A phenylalanine sat on a loop at one edge of the binding site, beside a helix lined with glycines and hydrophobic side chains. It belonged to the target, an anti-sigma factor antagonist from unclassified Acidobacteriota.

Target sequence: MSAPLLIRLRSAGDVTILELSGHLVFDEGDRAFREQVTSLVSAGRNRLIVDLKNVSYMDSGGVGGLVAMFLHVVKRGGRLKLLCPSERACRVLTMTQLMSVFEVFPTEEQAIASFGLPAATAAALPMKPGKPIGA

Starting minibinder, 68 residues: SSEEREEQKEEIRSFEYNVEQMEKELNEVAESRNPSDPEIKEIIRKVSEILSRFKKELAKLKEQFRRQ

This is the structural model for those sequences.
Amino acid sequence: MSAPLLIRLRSAGDVTILELSGHLVFDEGDRAFREQVTSLVSAGRNRLIVDLKNVSYMDSGGVGGLVAMFLHVVKRGGRLKLLCPSERACRVLTMTQLMSVFEVFPTEEQAIASFGLPAATAAALPMKPGKPIGA
Amino acid sequence: SSEEREEQKEEIRSFEYNVEQMEKELNEVAESRNPSDPEIKEIIRKVSEILSRFKKELAKLKEQFRRQ
Repeated sequence: MSAPLLIRLRSAGDVTILELSGHLVFDEGDRAFREQVTSLVSAGRNRLIVDLKNVSYMDSGGVGGLVAMFLHVVKRGGRLKLLCPSERACRVLTMTQLMSVFEVFPTEEQAIASFGLPAATAAALPMKPGKPIGA
Repeated sequence: SSEEREEQKEEIRSFEYNVEQMEKELNEVAESRNPSDPEIKEIIRKVSEILSRFKKELAKLKEQFRRQ
């Protein structure tokens, strides 16, 4: 039995961070990811960061799901970006050549700043803590 | 082995489904966004290249499977 995909959501202003843990694979993990992204977009959240730190395995279905959801967000005028702080997770993206499609960042601060929230002056701007996802 | 062949078959089906979903979403971007927008044009170009590579890889997998 494969490990399930767990998704935790956090907010940093208009930016939503999806923390993925486990296996991003066809069928269950990929389905869970797709459902979460489409739900966020439908709710008006279209500035997304997918955090791959704890993704231990990804197959061709998971890669396909990432690209499909990237396009889904673009369709709605937003962007889906990747946070890839470990060499292991980054290696998968490099080997599949997905680096050309996605903006990929090694730190959360850089990923958030890419949406126009300046990292160098973050302390000078009003900041709201990320909201945990309720039950 | 029979188990290996069945796993290959399922992998091909999974890959095929994801290629179809990527193509569907790409077409919808082209229909819903301004194709003259340089950022949208670049996204379509890049994803079209990946989609083309994925289709070629899928065709290779299907051919290898058929020959075995």

All structures and binding effects here were predicted by computer, not measured.

The binder's first helix ran from that phenylalanine, target F26, past target G61, G64 and L71 to K75. Its second helix lay against target V63, F70, V74 and V101. Each step made two swaps in the current lead, the best design up to that point.

## Step 1: E25R/R33I

With E25R/R33I, predicted binding came out weaker than for the starting design. Binder E25 had formed a salt bridge with target K75, while R33, in the binder's loop, had hydrogen-bonded to the backbone of target V74. Both links vanished and the binder shifted, bringing R25 to target S100 and V101. Arginine may have been unwelcome beside the positive lysine.

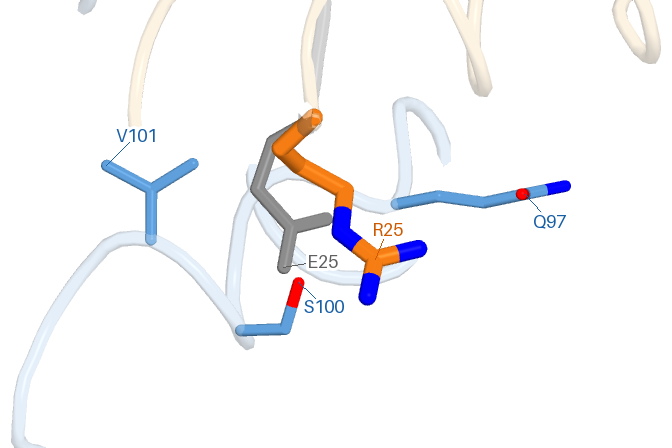
E25R near target Q97, S100 and V101, with the old binder laid onto the new pose (old side chain gray, new orange, target residues blue). Throughout, dashed lines are the polar contacts of just the one model drawn; the discussion ignores those that don't recur across predictions.

## Step 2: E25I/L26F

After E25I/L26F, modelled binding was sharply reduced. Isoleucine kept contact with target L71 but gave up A68, H72 and the K75 salt bridge. The binder's new F26 only grazed target L71, where leucine had fitted snugly. Hydrophobic bulk seemed a poor trade for the charge pair.

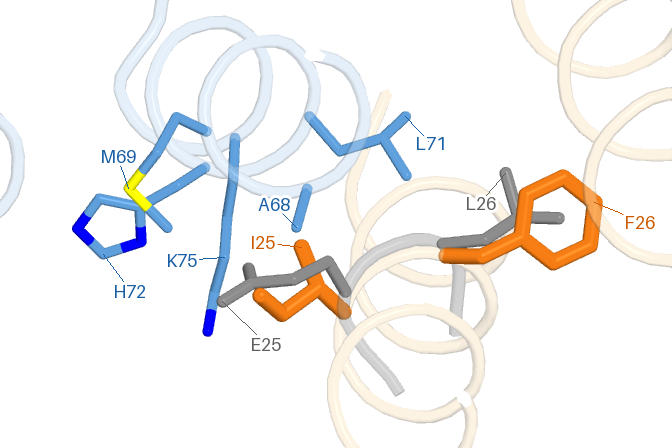
E25I/L26F with target A68, M69, L71, H72 and K75.

## Step 3: Y17G/V29F

Y17G/V29F was a predicted impairment. Glycine removed the ring that had rested on target F26, and may also have loosened the first helix. Binder F29 touched the same target residues as valine had, L71, V74 and K75, so its size won it no new partner.

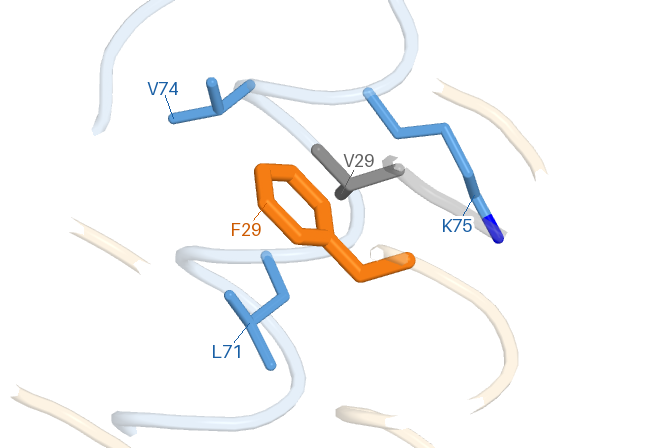
V29F beside target L71, V74 and K75.

## Step 4: E10Y/E11M

The E10Y/E11M variant was computed to be a better binder, and became the current lead. Neither glutamate, early in the first helix, had held a steady contact. Y10 now lay against target F26 and hydrogen-bonded to its backbone, while binder Y17 picked up target R34. M11 found no partner, making tyrosine the likelier contributor, though neither swap was tested alone.

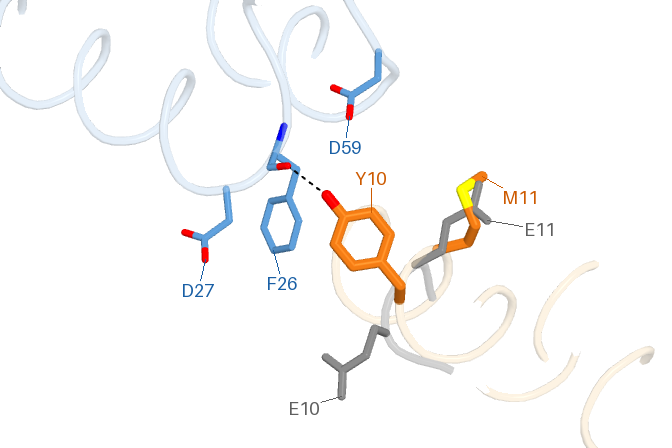
E10Y/E11M near target F26, D27 and D59, with the old binder laid onto the new pose.

## Step 5: F15M/K46G

The F15M/K46G variant was expected to bind about equally, and was not kept. M15 only brushed target S60, where phenylalanine had rested. In the second helix, glycine lost lysine's hydrogen bond to the backbone of target S100 and most of its contact with V101. These contacts appeared dispensable.

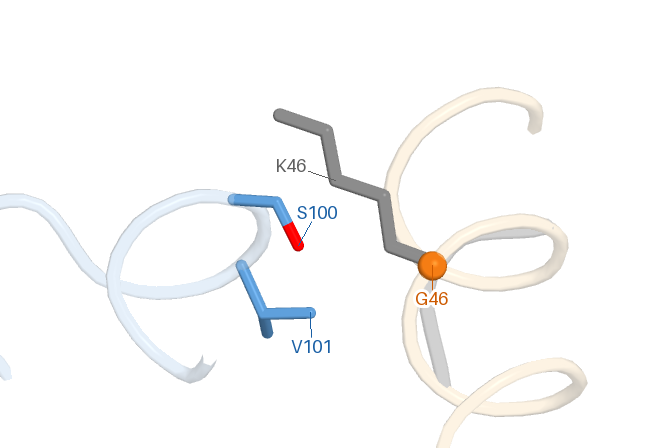
K46G opposite target S100 and V101.

## Step 6: R33K/E39D

Once R33K/E39D was made, the modelled grip was looser than the current lead's. Both swaps preserved charge, yet K33 missed the backbone hydrogen bond to target V74, and the shorter D39 lost the salt bridge to target R79. Binder Y10 and Y17 also lost contacts with target F26. Reach and shape seemed to matter beyond charge.

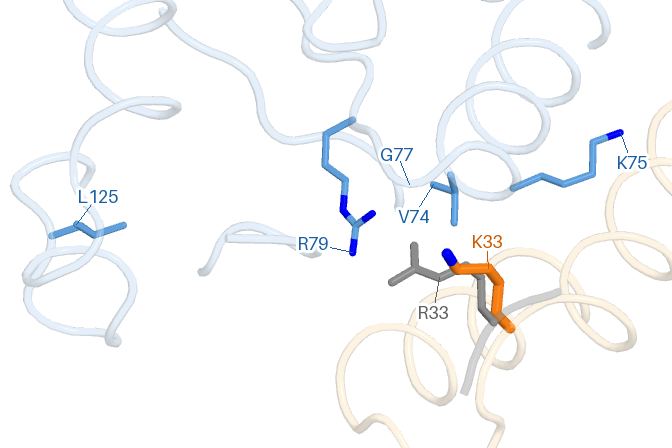
R33K with target V74, K75, G77 and R79.

## Step 7: E28R/K46R

With E28R/K46R, predicted binding came out far weaker. R46 preserved lysine's contacts with target S100 and V101, but R28 replaced a salt bridge to target K75 with two neighbouring positive charges. That repulsion was the likelier cause, and binder E25 and R33 also lost hydrogen bonds nearby.

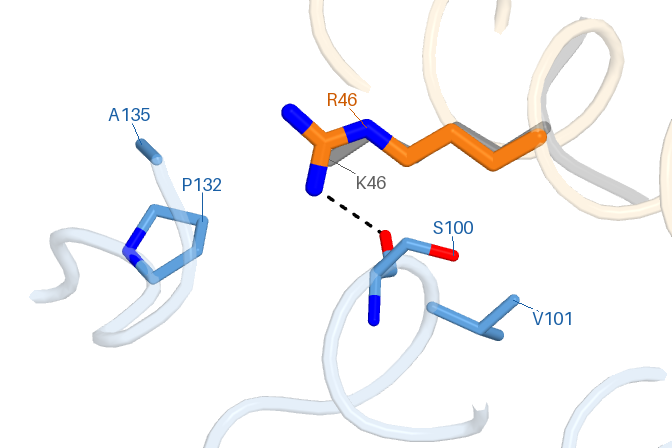
K46R with target S100, V101, P132 and A135.

## Step 8: Q21V/S32L

After Q21V/S32L, computed binding improved, and both swaps joined the current lead. Leucine leaned on target K75, which serine had hardly reached, plausibly covering the lysine's hydrocarbon stem. V21, like glutamine before it, only skimmed target A68. Binder R33 moved its hydrogen bond from the backbone of target V74 to that of K75.

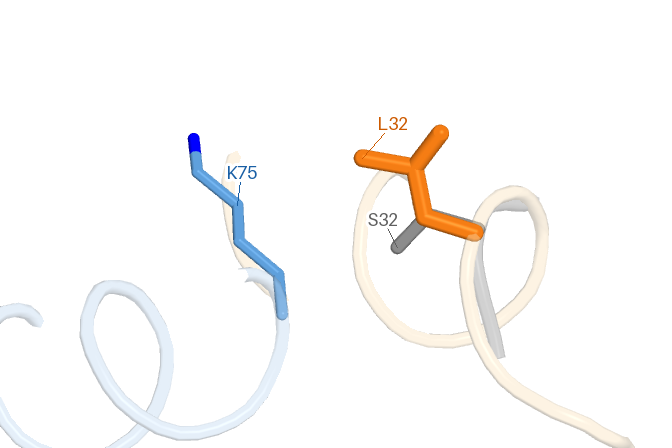
S32L beside target K75.

## Step 9: Y17H/R33L

Y17H/R33L was a predicted setback. Histidine kept tyrosine's contact with target F26 and its hydrogen bond to R34. L33 rested on target V74 and K75, but its side chain could not hydrogen-bond to their backbone, which may explain the decline.

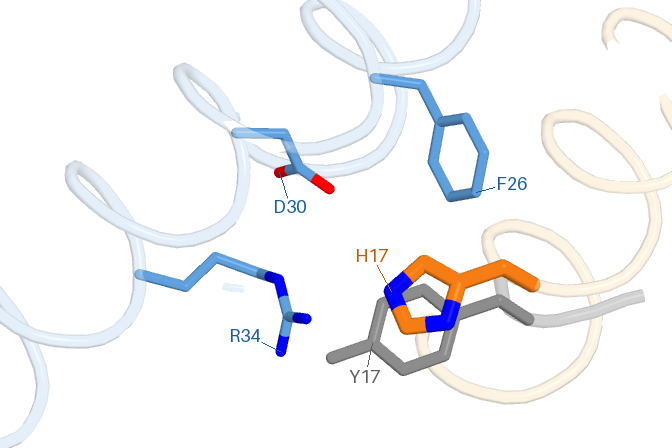
Y17H with target F26, D30 and R34.

## Step 10: Y17H/K46H

The Y17H/K46H variant was modelled as about as good a binder as the current lead, which stayed. H17 held on to target F26 but not R34, and H46 touched target S100 without hydrogen-bonding to it. Neither lost bond seemed essential.

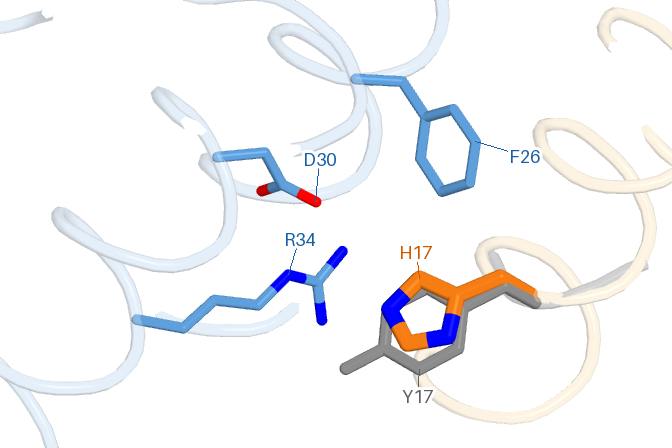
Y17H near target F26, D30 and R34.

## Step 11: F15L/F54M

The F15L/F54M variant was predicted to bind about equally, and was set aside. L15 let go of target S60, and M54 of target S60, V63 and G64. New contacts may have compensated: binder N18 bonded to the backbone of target G61, and binder I50 met target L98.

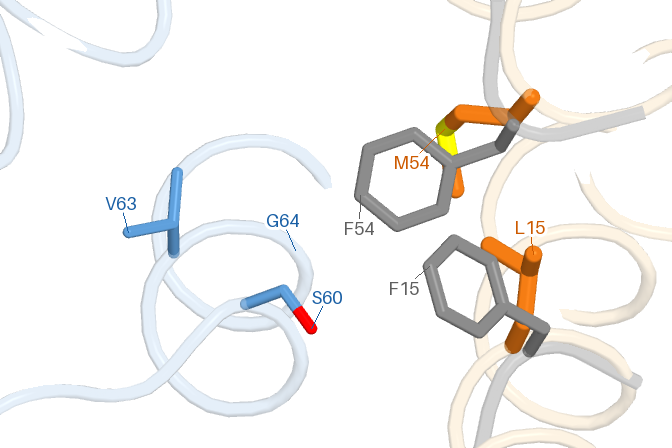
F15L/F54M around target S60, V63 and G64.

## Step 12: E25F/V29Y

Once E25F/V29Y was made, the expected grip was far looser. F25 touched target L71 and V74 but forfeited the H72 hydrogen bond and K75 salt bridge. Y29 scarcely met the patch where valine had nestled. For a third time, a design without binder E25 fared worse, suggesting that its charge mattered.

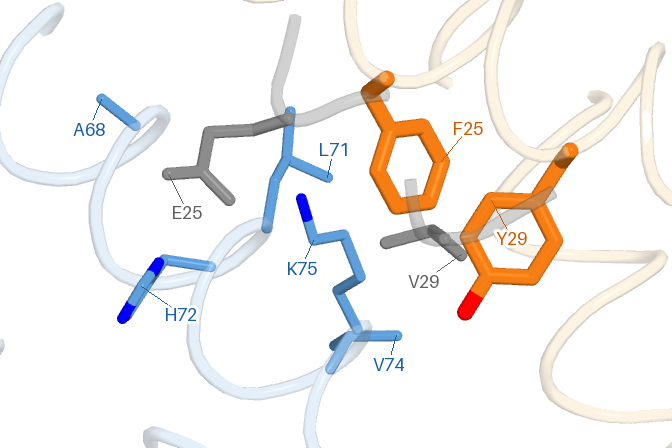
E25F/V29Y with target A68, L71, H72, V74 and K75.

## Step 13: E28K/F54I

With E28K/F54I, computed binding came out weaker. K28 still touched target K75 but could not form a salt bridge, and I54 lost target S60, V63 and G64. Losing those same three contacts had been tolerated in step 11, so suspicion fell on the charge reversal.

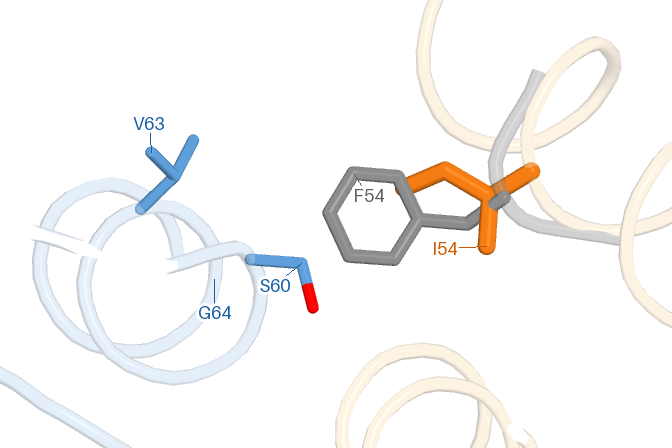
F54I near target S60, V63 and G64.

## Step 14: Y17H/N18G

After Y17H/N18G, predicted binding improved, giving a new current lead. H17 lay against target F26 and G61 and hydrogen-bonded to D30 and R34. Glycine gave up asparagine's bond to the backbone of target G65, but binder Y10 and S14 gained bonds to target D59, and S14 another to target S60.

Neither earlier pair containing Y17H had helped. Removing the side chain at binder position 18 perhaps let the helix settle against the target's glycine-rich surface.

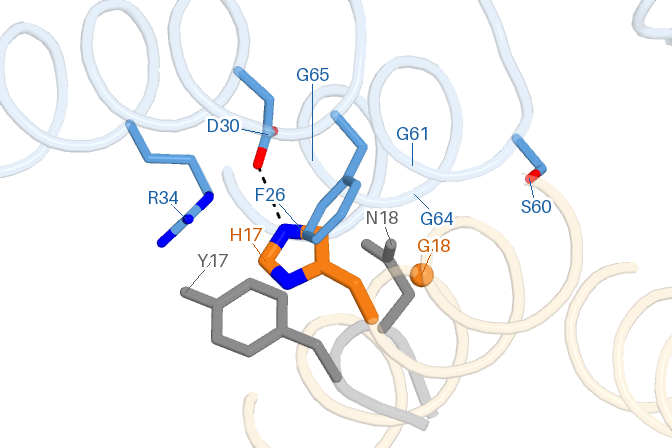
Y17H/N18G with target F26, D30, R34, S60, G61, G64 and G65.

## Step 15: R33E/K46F

R33E/K46F was a predicted impairment. Binder R33 had sat near the like-charged target R79, so glutamate might have looked attractive. Yet E33 made no lasting contact, abandoning target K75 and the V74 backbone. F46 kept target V101 but lost S100, a loss tolerated in step 5, which pointed toward the loop swap.

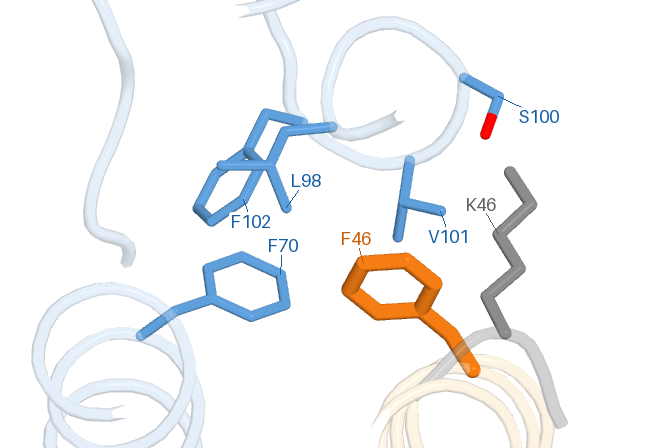
K46F among target F70, L98, S100, V101 and F102.

## Step 16: E39D/R53K

The E39D/R53K variant was computed to be about as good a binder as the current lead, and was not adopted. D39 retained the salt bridge to target R79, and K53 the hydrogen bond to target Q97. Tolerance of aspartate here hinted that R33K had been the costlier swap in step 6.

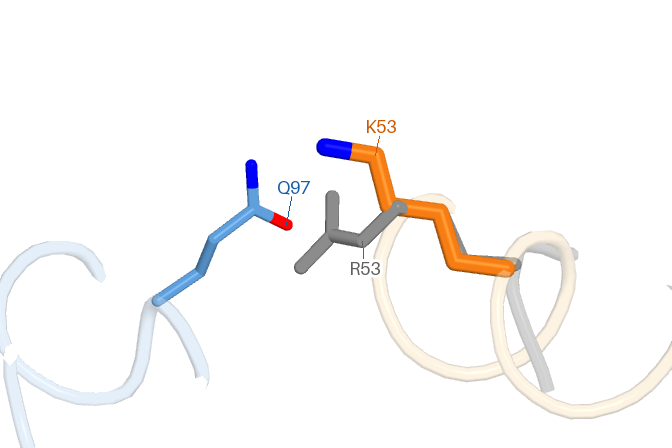
R53K beside target Q97.

## Step 17: F15M/M22F

The F15M/M22F variant was expected to bind worse. M15 still touched target S60 but lost a backbone hydrogen bond to it. F22 kept target V67 and traded G64 for L71, while binder S14, H17 and V21 each lost a contact. F15M had been tolerated earlier, so the rigid ring may have propped the helix away.

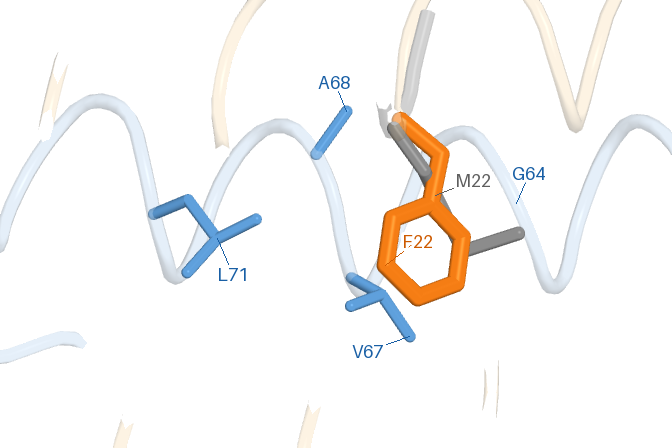
M22F with target G64, V67, A68 and L71.

## Step 18: F15Y/L26V

Once F15Y/L26V was made, the modelled grip was about as tight as before, and the current lead stayed. Tyrosine reproduced phenylalanine's contacts with target S60, and the smaller valine still reached target L71.

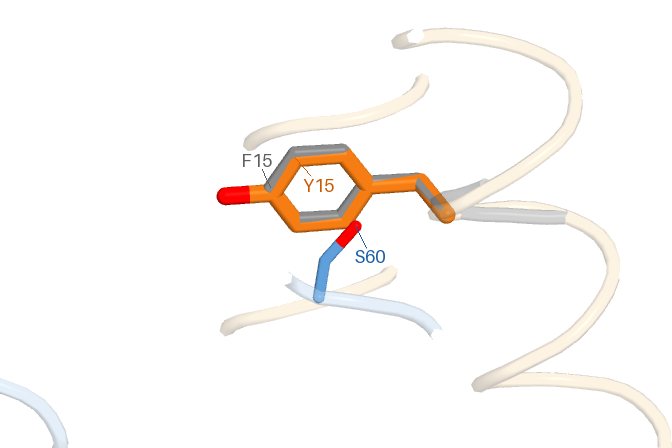
F15Y beside target S60.

## What the target wanted

The best design came from step 14. It carried E10Y/E11M/Y17H/N18G/Q21V/S32L and was predicted to bind far better than the start.

Final sequence: SSEEREEQKYMIRSFEHGVEVMEKELNEVAELRNPSDPEIKEIIRKVSEILSRFKKELAKLKEQFRRQ

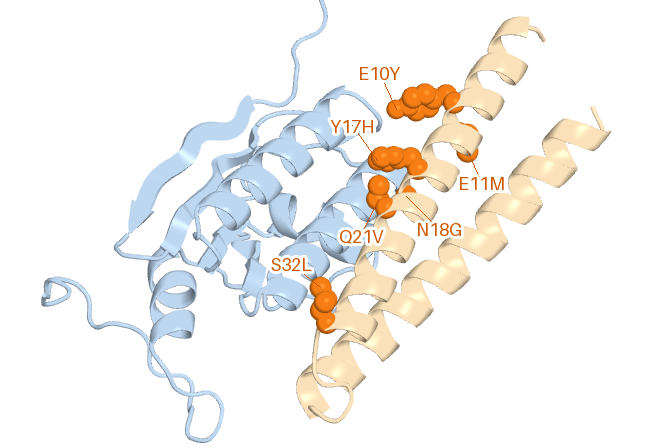
The final complex, with the target pale blue, the binder pale orange and side chains that differ from the start as orange spheres.

Because swaps came in pairs, the preferences of single positions remained inferences. Around target K75, the predictions favored glutamates at binder positions 25 and 28, a compact valine at 29, leucine at 32, and an arginine at 33 able to hydrogen-bond to the target backbone.

Around target F26, they favored rings that could also hydrogen-bond, binder Y10 and H17, the latter together with glycine at 18. Modest hydrophobic side chains at binder positions 21, 22 and 26 covered the target helix between the two patches. Binder positions 15, 39, 46, 53 and 54 were more forgiving, each accepting at least one swap.

The changes to avoid, by these predictions, were positive charge at binder position 25 or 28, a hydrophobic replacement for E25, aromatic bulk at 22 or 29, and giving up R33.